The target is a DUF2442 domain-containing protein from the Terrabacteria group.

Target sequence: MERHQLFRVTKFKVVDDYTLRIRFDDGSEQTIDFLPVLYGPVFGPLRDKKLFAQVQLIAYAGCLEWPNGADFDPETLRNWPLYKDAIIANRQMFLEPVI

Starting antibody Fv, with VH and VL each numbered sequentially: VH: EVKLVESGGGLVKLGGSLKLSCAASGFTFSRRVMSWVRQTPEKRLELVAAINSDGSYTYYPDTVKGLFTISRDNAKNTLYLQMSRLKSEDTALYYCTRVEISLGTRNGMNYWGQGTSVTVSS VL: DIVLTQSTSSLSASLGDRVTITCRASQDINKYLSWYQQRPDGTVKLLIYYASRLESGVPSRFSGSGSGTDYSLTITNLEQEDIATYFCQQADWNLRATFGGGTKLEIK

This is the structural model for those sequences.
């Protein structure tokens, strides 16, 4: 049985267009450029820099969420190097952003 | 605490129209992808419509495209399905679902209502 | 359209048994496969997402595996409450989804 490790985001900072520095409850940190994965009808709208910058930490859930309801699984963010290439490779399954 | 309550089902004649509603509570409705899934008498599940959080994108399979319209009223926390020119194959139990989409891993319908029954008769 | 095939439509097992339900996709779906339980009363619950990840609150006797086109759901130590129909589902980020035909599990 594969078990999913639960991580919680404890804080973050916007450090560039589409780039966040994110700290987790295990004391680790990731700096992530989100632009390569911002496709499709949920994540594509986040290519608008104004909307991307409105990300919020949902403290009781330990996750980041954007105003349109988009979020990322905290374990995916914590282990970004393990998931990044697969997420980018899977964009062929995504249609173009609505706009 | 998440609650989805469908209504508006019933008996309708071939060629008729019907509008289903889904009242949502226990979450920020305006931030969630929503969908309608039906279960046919043969127990097959079929997605019939999906809508993103602000309603700017909708999806319909070819079987109902041009006949069904999904919409939402985020001020009233309500999801709708307008069905037109109903056929016998549209007889089903219609579920309202909340779709969880977290990029990387999650893409599934994590909350389902109890469904509202639609019967199309001649 | 991506077609999901659950080759077994019905199966019977005894309490305490281990059962495996399969789902085959018409093309590589890259582990974007979920499993749902529909109880006889019509209640539907998400069990597994991303082929192998357990949804919160789902008992650990449920597990999922697979990649590419071939996926499975395994239930160990079957309990009476596991009487249900199990559906696989694939979805993409363009809000499209298709379901398998379902596998009805009965406890004899």
């Amino acid at each position: 049985m594969e078990r999913h490790q639960l991580f919680r985001v404890t804080k973050f900072k916007v450090v560039d267009d589409y780039t966040l520095r994110i700290r987790f409850d295990d004391g680790s940190e990731q700096t992530i450029d989100f632009l390569p994965v911002l496709y499709g009808p949920v994540f594509g709208p986040l290519r608008d820099k104004k909307l991307f910058a409105q990300v919020q930490l949902i403290a009781y859930a330990g996750c980041l969420e954007w105003p349109n309801g988009a979020d990322f699984d905290p374990e995916t963010l914590r282990n970004w190097p393990l998931y990044k290439d697969a997420i980018i490779a899977n964009r062929q399954m995504f249609l173009e952003p609505v706009i | 605490e998440v609650k989805l309550v469908e209504s508006g089902g019933g008996l309708v004649k071939l060629g008729g129209s019907l509008k289903l509603s889904c009242a949502a509570s226990g979450f920020t409705f305006s931030r969630r992808v929503m969908s309608w899934v039906r279960q046919t008498p043969e127990k097959r599940l079929e997605l019939v419509a999906a809508i993103n959080s602000d309603g700017s994108y909708t999806y319909y399979p070819d079987t109902v495209k041009g006949l069904f319209t999904i919409s939402r009223d985020n001020a009233k926390n309500t999801l709708y399905l307008q069905m037109s020119r109903l056929k016998s194959e549209d007889t089903a139990l219609y579920y309202c679902t909340r779709v969880e989409i977290s990029l990387g891993t999650r893409n599934g319908m994590n909350y389902w209502g109890q469904g509202t029954s639609v019967t199309v008769s001649s | 359209d991506i077609v999901l095939t659950q080759s077994t439509s019905s199966l019977s097992a005894s309490l305490g048994d281990r059962v495996t339900i399969t789902c085959r996709a018409s093309q590589d779906i890259n582990k974007y496969l979920s499993w749902y339980q529909q109880r006889p009363d019509g209640t539907v619950k998400l069990l597994i997402y991303y082929a192998s990840r357990l949804e919160s609150g789902v008992p650990s006797r449920f597990s999922g595996s697979g990649s590419g086109t071939d996926y499975s759901l395994t239930i160990t130590n079957l309990e009476q409450e596991d009487i249900a129909t199990y559906f696989c589902q694939q979805a993409d980020w363009n809000l499209r989804a298709t379901f398998g035909g379902g596998t009805k599990l009965e406890i004899k």

All structures and effects of sequence changes described here are computed predictions rather than measurements.

The first variant is VH R31E with VL N30H. VH Arg31 forms a salt bridge with target Glu65 and rests against Pro67 and Gly69, while VL Asn30 hydrogen-bonds to target Asn90. Per the model, the pair probably impairs recognition of the target. No reliable pose emerges. Placing a carboxylate beside Glu65 plausibly turns attraction into repulsion, though the histidine may contribute.

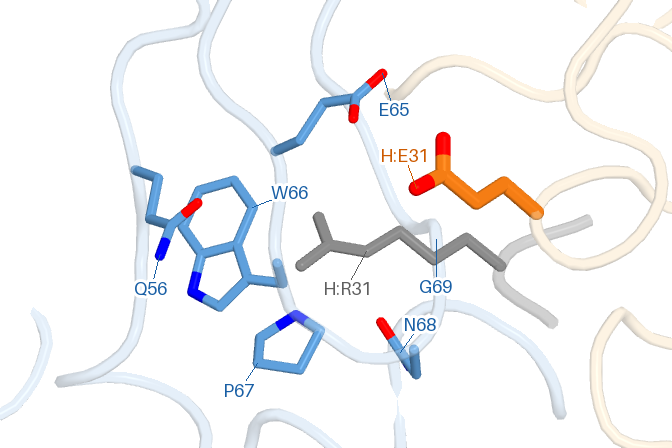
VH R31E near target Glu65, Pro67 and Gly69, with the old side chain gray, the new one orange and target residues blue. Each close-up shows one of several predicted models, with close polar atoms joined by dashes; the text goes by what most predictions agree on, which may be fewer bonds.

VH R31Y/R32N replaces both arginines that pair with target Glu65; VH Arg32 also bonds to the target's Gly69 backbone. According to the prediction, this makes the binder much worse at holding the target. The placement is uncertain, but neutral side chains cannot form salt bridges, suggesting that positive charge matters here.

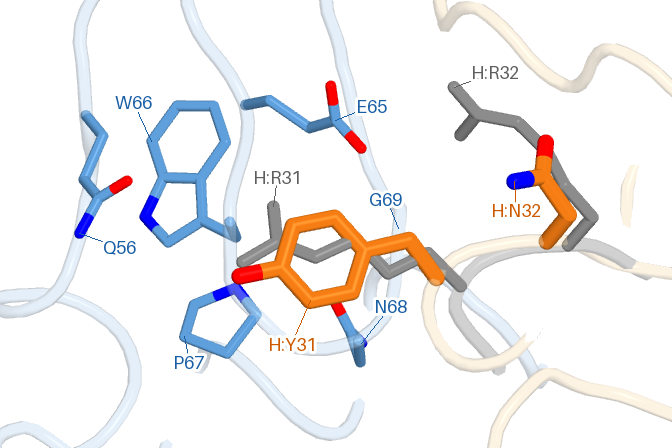
VH R31Y/R32N near target Glu65 and Gly69.

Next come VH I101V and VL L54G. VH Ile101 leans on target Phe43, and VL Leu54 has no steady partner. This variant's engagement with the target likely intensifies. VH Val101 keeps the Phe43 contact and VL Gly54 merely grazes target Met1, so the contacts do not explain the gain. The variant becomes the parent sequence.

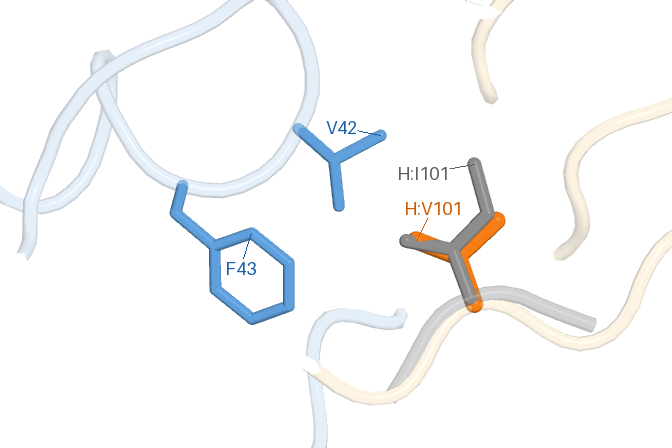
VH I101V beside target Val42 and Phe43.

VH N52I with VL N94Y replaces asparagines that respectively bond to the target's Pro41 backbone and touch its Leu95. With these edits, the binder may well bind the target far more avidly. VH Ile52 only brushes target Pro41 and Val42, but VL Tyr94 spans Gly40, Pro41 and Leu95. VL Trp93 exchanges its contact with target Phe43 for a hydrogen bond to Tyr39, and VL Tyr49 gains one to Asp73. The broad tyrosine ring plausibly suits these loop surfaces, although its effect is not isolated. Both edits are carried forward.

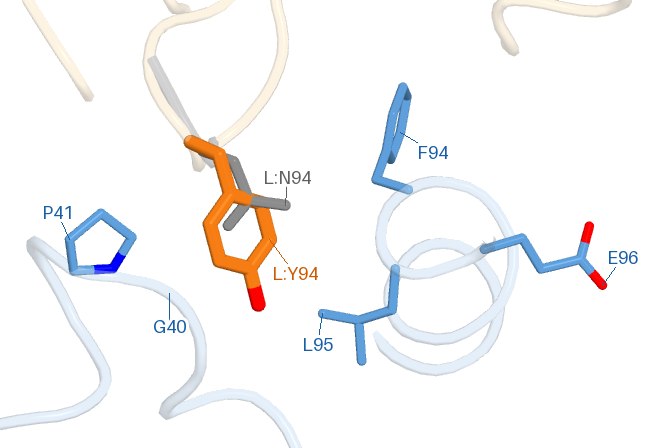
VL N94Y among target Gly40, Pro41 and Leu95.

VH I52N/N110S with VL G54L/Y94N restores three starting residues and alters VH Asn110. Of the residues replaced, only VL Tyr94 makes substantial contact, with target Gly40, Pro41 and Leu95. In the model, the binder falls far short of the parent sequence, which is retained. VH Asn52 recovers its backbone bond, but VL Asn94 reaches only target Phe94. The restored bond apparently cannot make up for the lost packing.

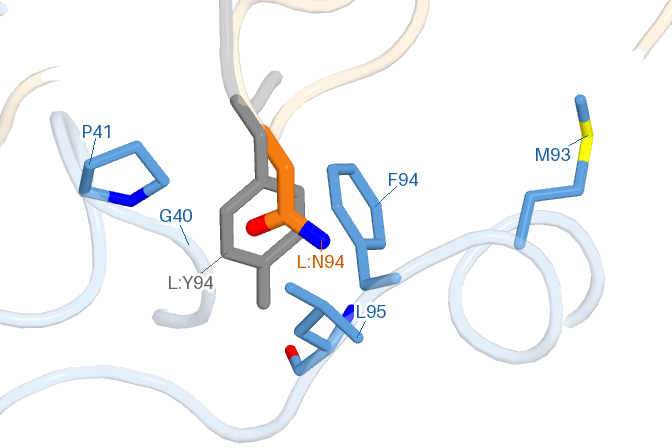
VL Y94N near target Gly40, Pro41, Phe94 and Leu95.

VH I52F/T105E is combined with VL S52A/Y94N. Besides the Ile52 and Tyr94 contacts just described, VH Thr105 touches target Thr76 and VL Ser52 bonds to target Glu2. Per the model, the combination probably impairs recognition severely. No dependable complex is obtained. Losing the tyrosine is one candidate cause; adding a glutamate near target Asp73 and Glu75 is another.

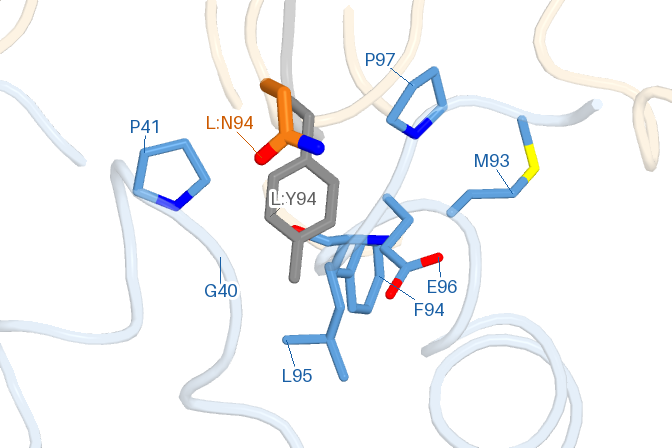
VL Y94N near target Gly40, Pro41 and Leu95.

VH E100D/L103R alters two residues of CDR-H3. Glu100 lies near the like-charged target Asp71. Leu103 nestles among target Val37, Tyr39, Phe43, Phe72 and Ile87, and its backbone bonds to that of Asp71. According to the prediction, the binder is about as good at holding the target as before. VH Asp100 has no steady contact, while VH Arg103 keeps most of the packing and bonds to the target backbone at Val37 and Tyr39. Its aliphatic stem seems to stand in for leucine, though some VL contacts lapse. The parent sequence stays.

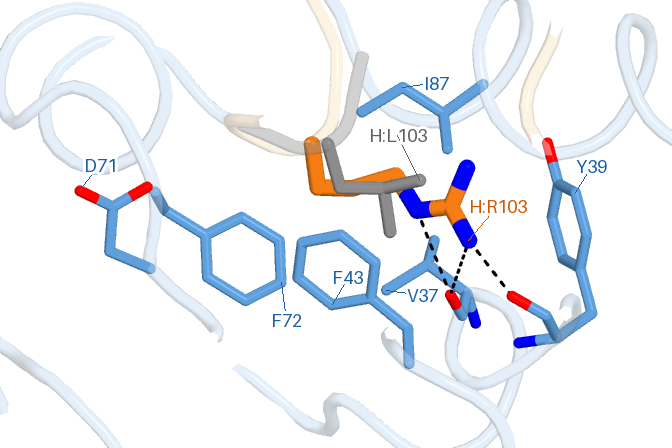
VH L103R among target Val37, Tyr39, Phe43, Phe72 and Ile87.

VH Y57I with VL Y94M removes two rings that lie against target Pro41, the latter also covering Gly40 and Leu95. The variant's engagement with the target likely fades sharply. Both replacements still touch Pro41, but VL Met94 reaches nothing else, and VL Trp93 loses its bond to target Tyr39. Hydrophobicity alone seems insufficient, perhaps because flat aromatic faces fit proline and glycine better.

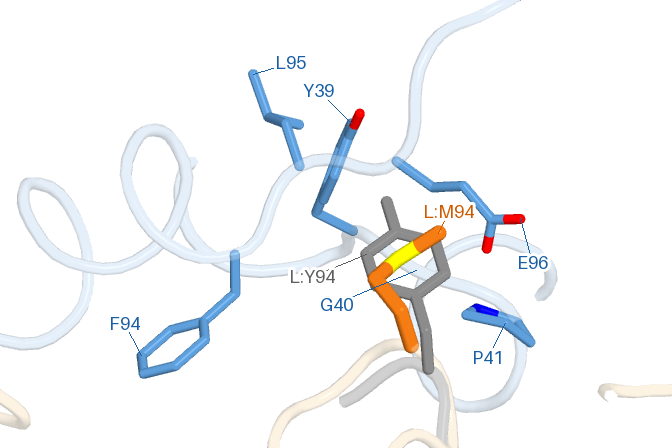
VL Y94M near target Gly40, Pro41 and Leu95.

In VH I52L/G104L with VL R53S/G54S, the residues replaced have slight or no contact, except for VL Arg53. It forms salt bridges with target Asp73 and Glu75, bonds to Thr76 and Tyr83, and touches His4. With these edits, the binder may well bind much less avidly. The model settles on no convincing pose. Serine lacks the charge and reach to serve this acidic patch, a likely cost, though the other edits may share responsibility.

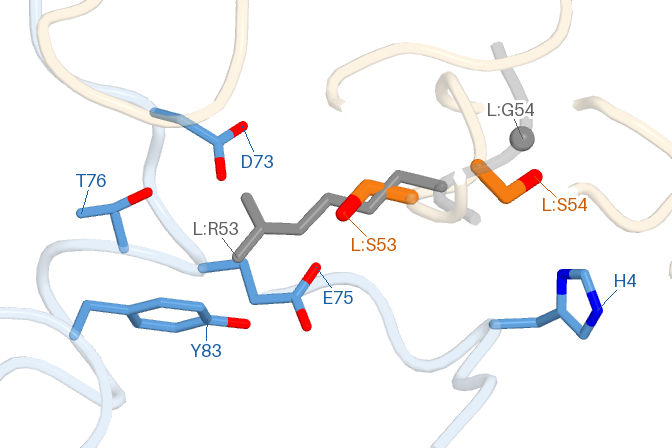
VL R53S/G54S near target His4, Asp73, Glu75, Thr76 and Tyr83.

VH I52L is then paired with VL Y49N. VH Ile52 skims target Pro41 and Val42, and framework residue VL Tyr49 bonds to target Asp73. The modelled binder underperforms the parent sequence by a wide margin. VH Leu52 makes the same faint contacts, whereas VL Asn49 loses Asp73, probably being too short. VL Trp93 and Tyr94 also lose target Tyr39 and Gly40, respectively, so either edit may disturb the wider fit.

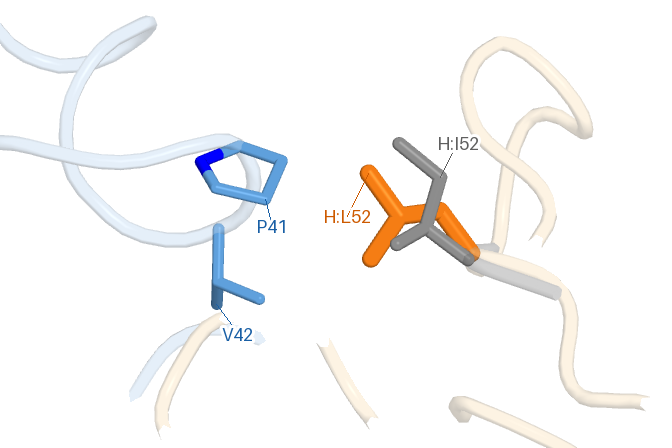
VH I52L beside target Pro41 and Val42.

The next variant is VH L103P with VL D28S/Y32F/R96L. VH Leu103 fills the hydrophobic pocket, VL Tyr32 bonds to target Asn90 and touches Phe94, and VL Asp28 and Arg96 graze target Met93 and Phe94. Per the model, these edits probably impair recognition. VH Pro103 covers less of the pocket and has no backbone NH to donate. VL Phe32 lacks the hydroxyl for Asn90, and VL Asn30 loses its bond there too. Any of these losses could account for the decline.

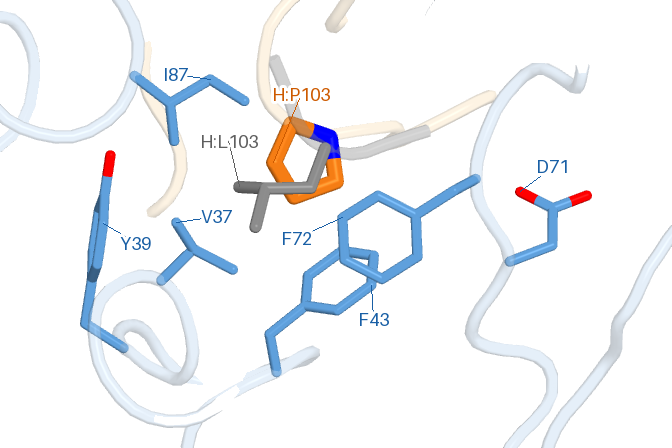
VH L103P among target Asp71, Phe43, Phe72 and Ile87.

VH I52F/S102T/L103V with VL S52R changes the light contact at target Pro41, the VH Ser102 bond to Asp71, the pocket leucine and the VL Ser52 bond to Glu2. According to the prediction, the binder becomes far worse at holding the target. With no trustworthy pose, the cause is unresolved, although both variants bearing VH Phe52 fare this way, which may reflect crowding.

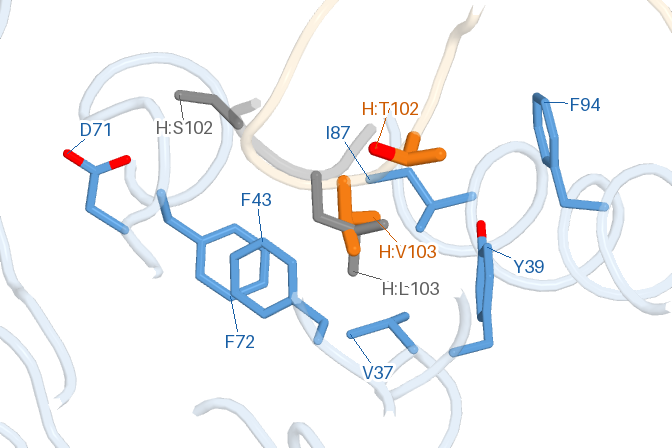
VH S102T/L103V near target Phe43, Asp71 and Phe72.

VH L103V/G104D/T105H is combined with VL K31H. Beside the pocket leucine, VH Gly104 grazes target Ile87 and VH Thr105 touches Thr76; VL Lys31 has no steady partner. The variant's engagement with the target likely intensifies. VH Val103 keeps most pocket contacts, though the bonds from VH positions 102 and 103 to target Asp71 disappear. VH Asp104 lies against target Phe72 and Ile87 and bonds to Thr76 and the Asp73 backbone. VH His105 also bonds to Thr76 and meets Tyr83. These polar contacts at the pocket's rim plausibly outweigh the losses. All four edits enter the parent sequence.

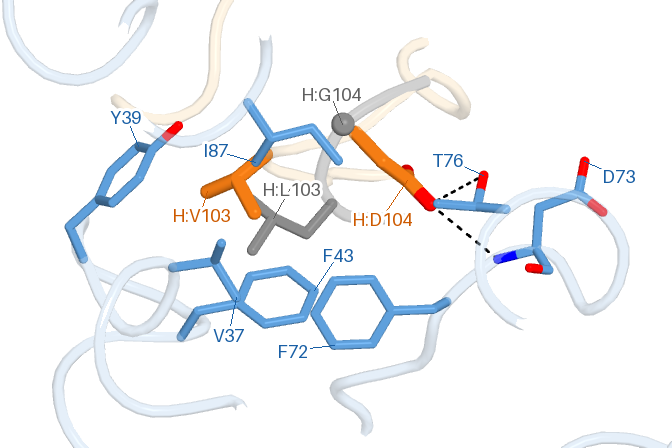
VH L103V/G104D among target Phe43, Phe72, Asp73, Thr76 and Ile87.

VH V103L/D104F/R106S with VL Y94N replaces the pocket valine, the rim aspartate, an arginine resting on target Asp73, and the tyrosine that now covers target Gly40, Pro41 and Phe94 through Pro97. With these edits, the binder may well bind far less avidly. No pose is credible. Leucine has already been accommodated in the pocket, so losing the aspartate's bonds or the tyrosine's surface seems the likelier cause.

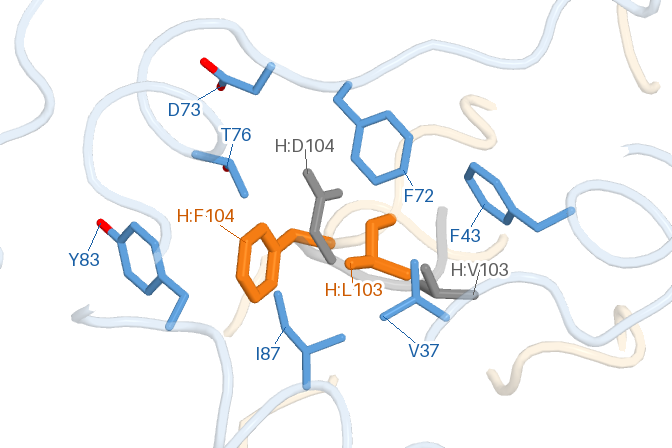
VH V103L/D104F near target Phe72, Asp73, Thr76 and Ile87.

VH Y57M with VL N30H/Y32S/Y94L alters both tyrosines at target Pro41 and both VL residues bonded to target Asn90. In the model, the binder trails the parent sequence badly. VH Met57 still touches Pro41, but VL His30 meets Asn90 without bonding, VL Ser32 loses contact, and VL Leu94 retains only target Phe94. Aromatic coverage and hydrogen bonding shrink together, and both probably matter.

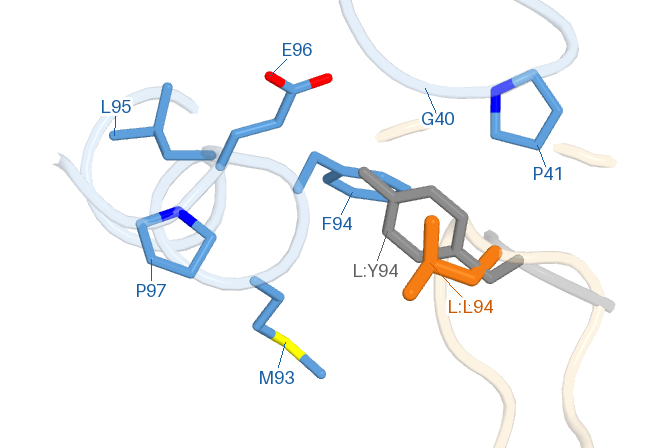
VL Y94L near target Gly40, Pro41 and Phe94 through Pro97.

VH V101E with VL N30L replaces a valine resting on target Val42 and an asparagine that bonds to target Asn90 and touches Met93. Per the model, the pair probably impairs recognition. VH Glu101 still meets Val42, and VL Leu30 lies against target Ala89, Asn90 and Met93 without the bond. VH Asp104 loses packing on target Phe72 and Thr76 and sits near the like-charged Asp73. Extra negative charge may unsettle the loop, though the lost bond could also contribute.

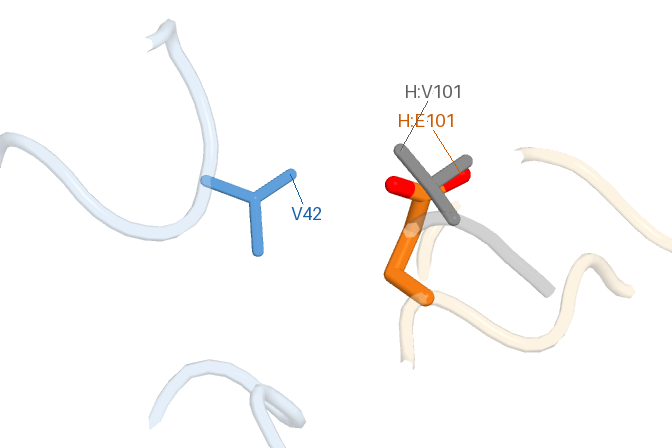
VH V101E beside target Val42.

The best design carries VH N52I/I101V/L103V/G104D/T105H and VL K31H/L54G/N94Y. It has a confidently modelled interface and is predicted to bind far better than the starting Fv.

Final sequence: VH: EVKLVESGGGLVKLGGSLKLSCAASGFTFSRRVMSWVRQTPEKRLELVAAIISDGSYTYYPDTVKGLFTISRDNAKNTLYLQMSRLKSEDTALYYCTRVEVSVDHRNGMNYWGQGTSVTVSS VL: DIVLTQSTSSLSASLGDRVTITCRASQDINHYLSWYQQRPDGTVKLLIYYASRGESGVPSRFSGSGSGTDYSLTITNLEQEDIATYFCQQADWYLRATFGGGTKLEIK

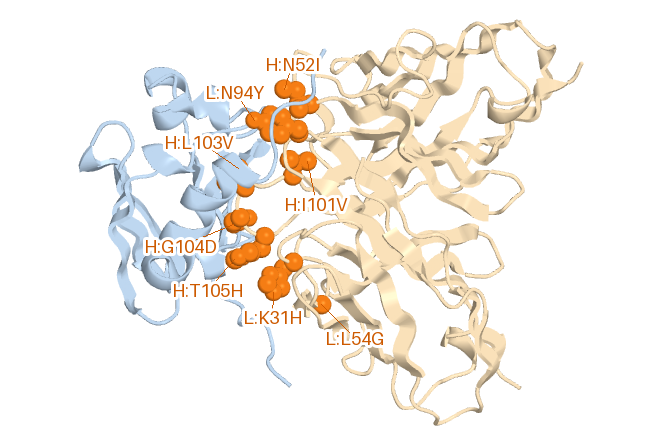
The final complex, with the target pale blue, the binder pale orange and side chains that differ from the start as orange spheres.

The predictions favor positive charge facing the target's acidic patches: VH Arg31 and Arg32 at Glu65, and VL Arg53 at Asp73 and Glu75. They favor tyrosine at VL 94 and VH 57 around target Pro41, with VH Ile52 alongside. The pocket lined by target Tyr39, Phe43, Phe72 and Ile87 accepts leucine, valine or even arginine's stem at VH 103, while its rim at Thr76 suits hydrogen-bonding residues such as VH Asp104 and His105. VL Asn30 and Tyr32 supply the bonds to target Asn90.

Because edits always come in groups, individual contributions remain inferences. With that limit, the predictions argue against acidic residues at VH 31 or 101, phenylalanine or leucine at VH 52, proline at VH 103, shortening VL Tyr49 or Arg53, removing the bonds to target Asn90 and, most consistently, replacing VL Tyr94 with a nonaromatic side chain.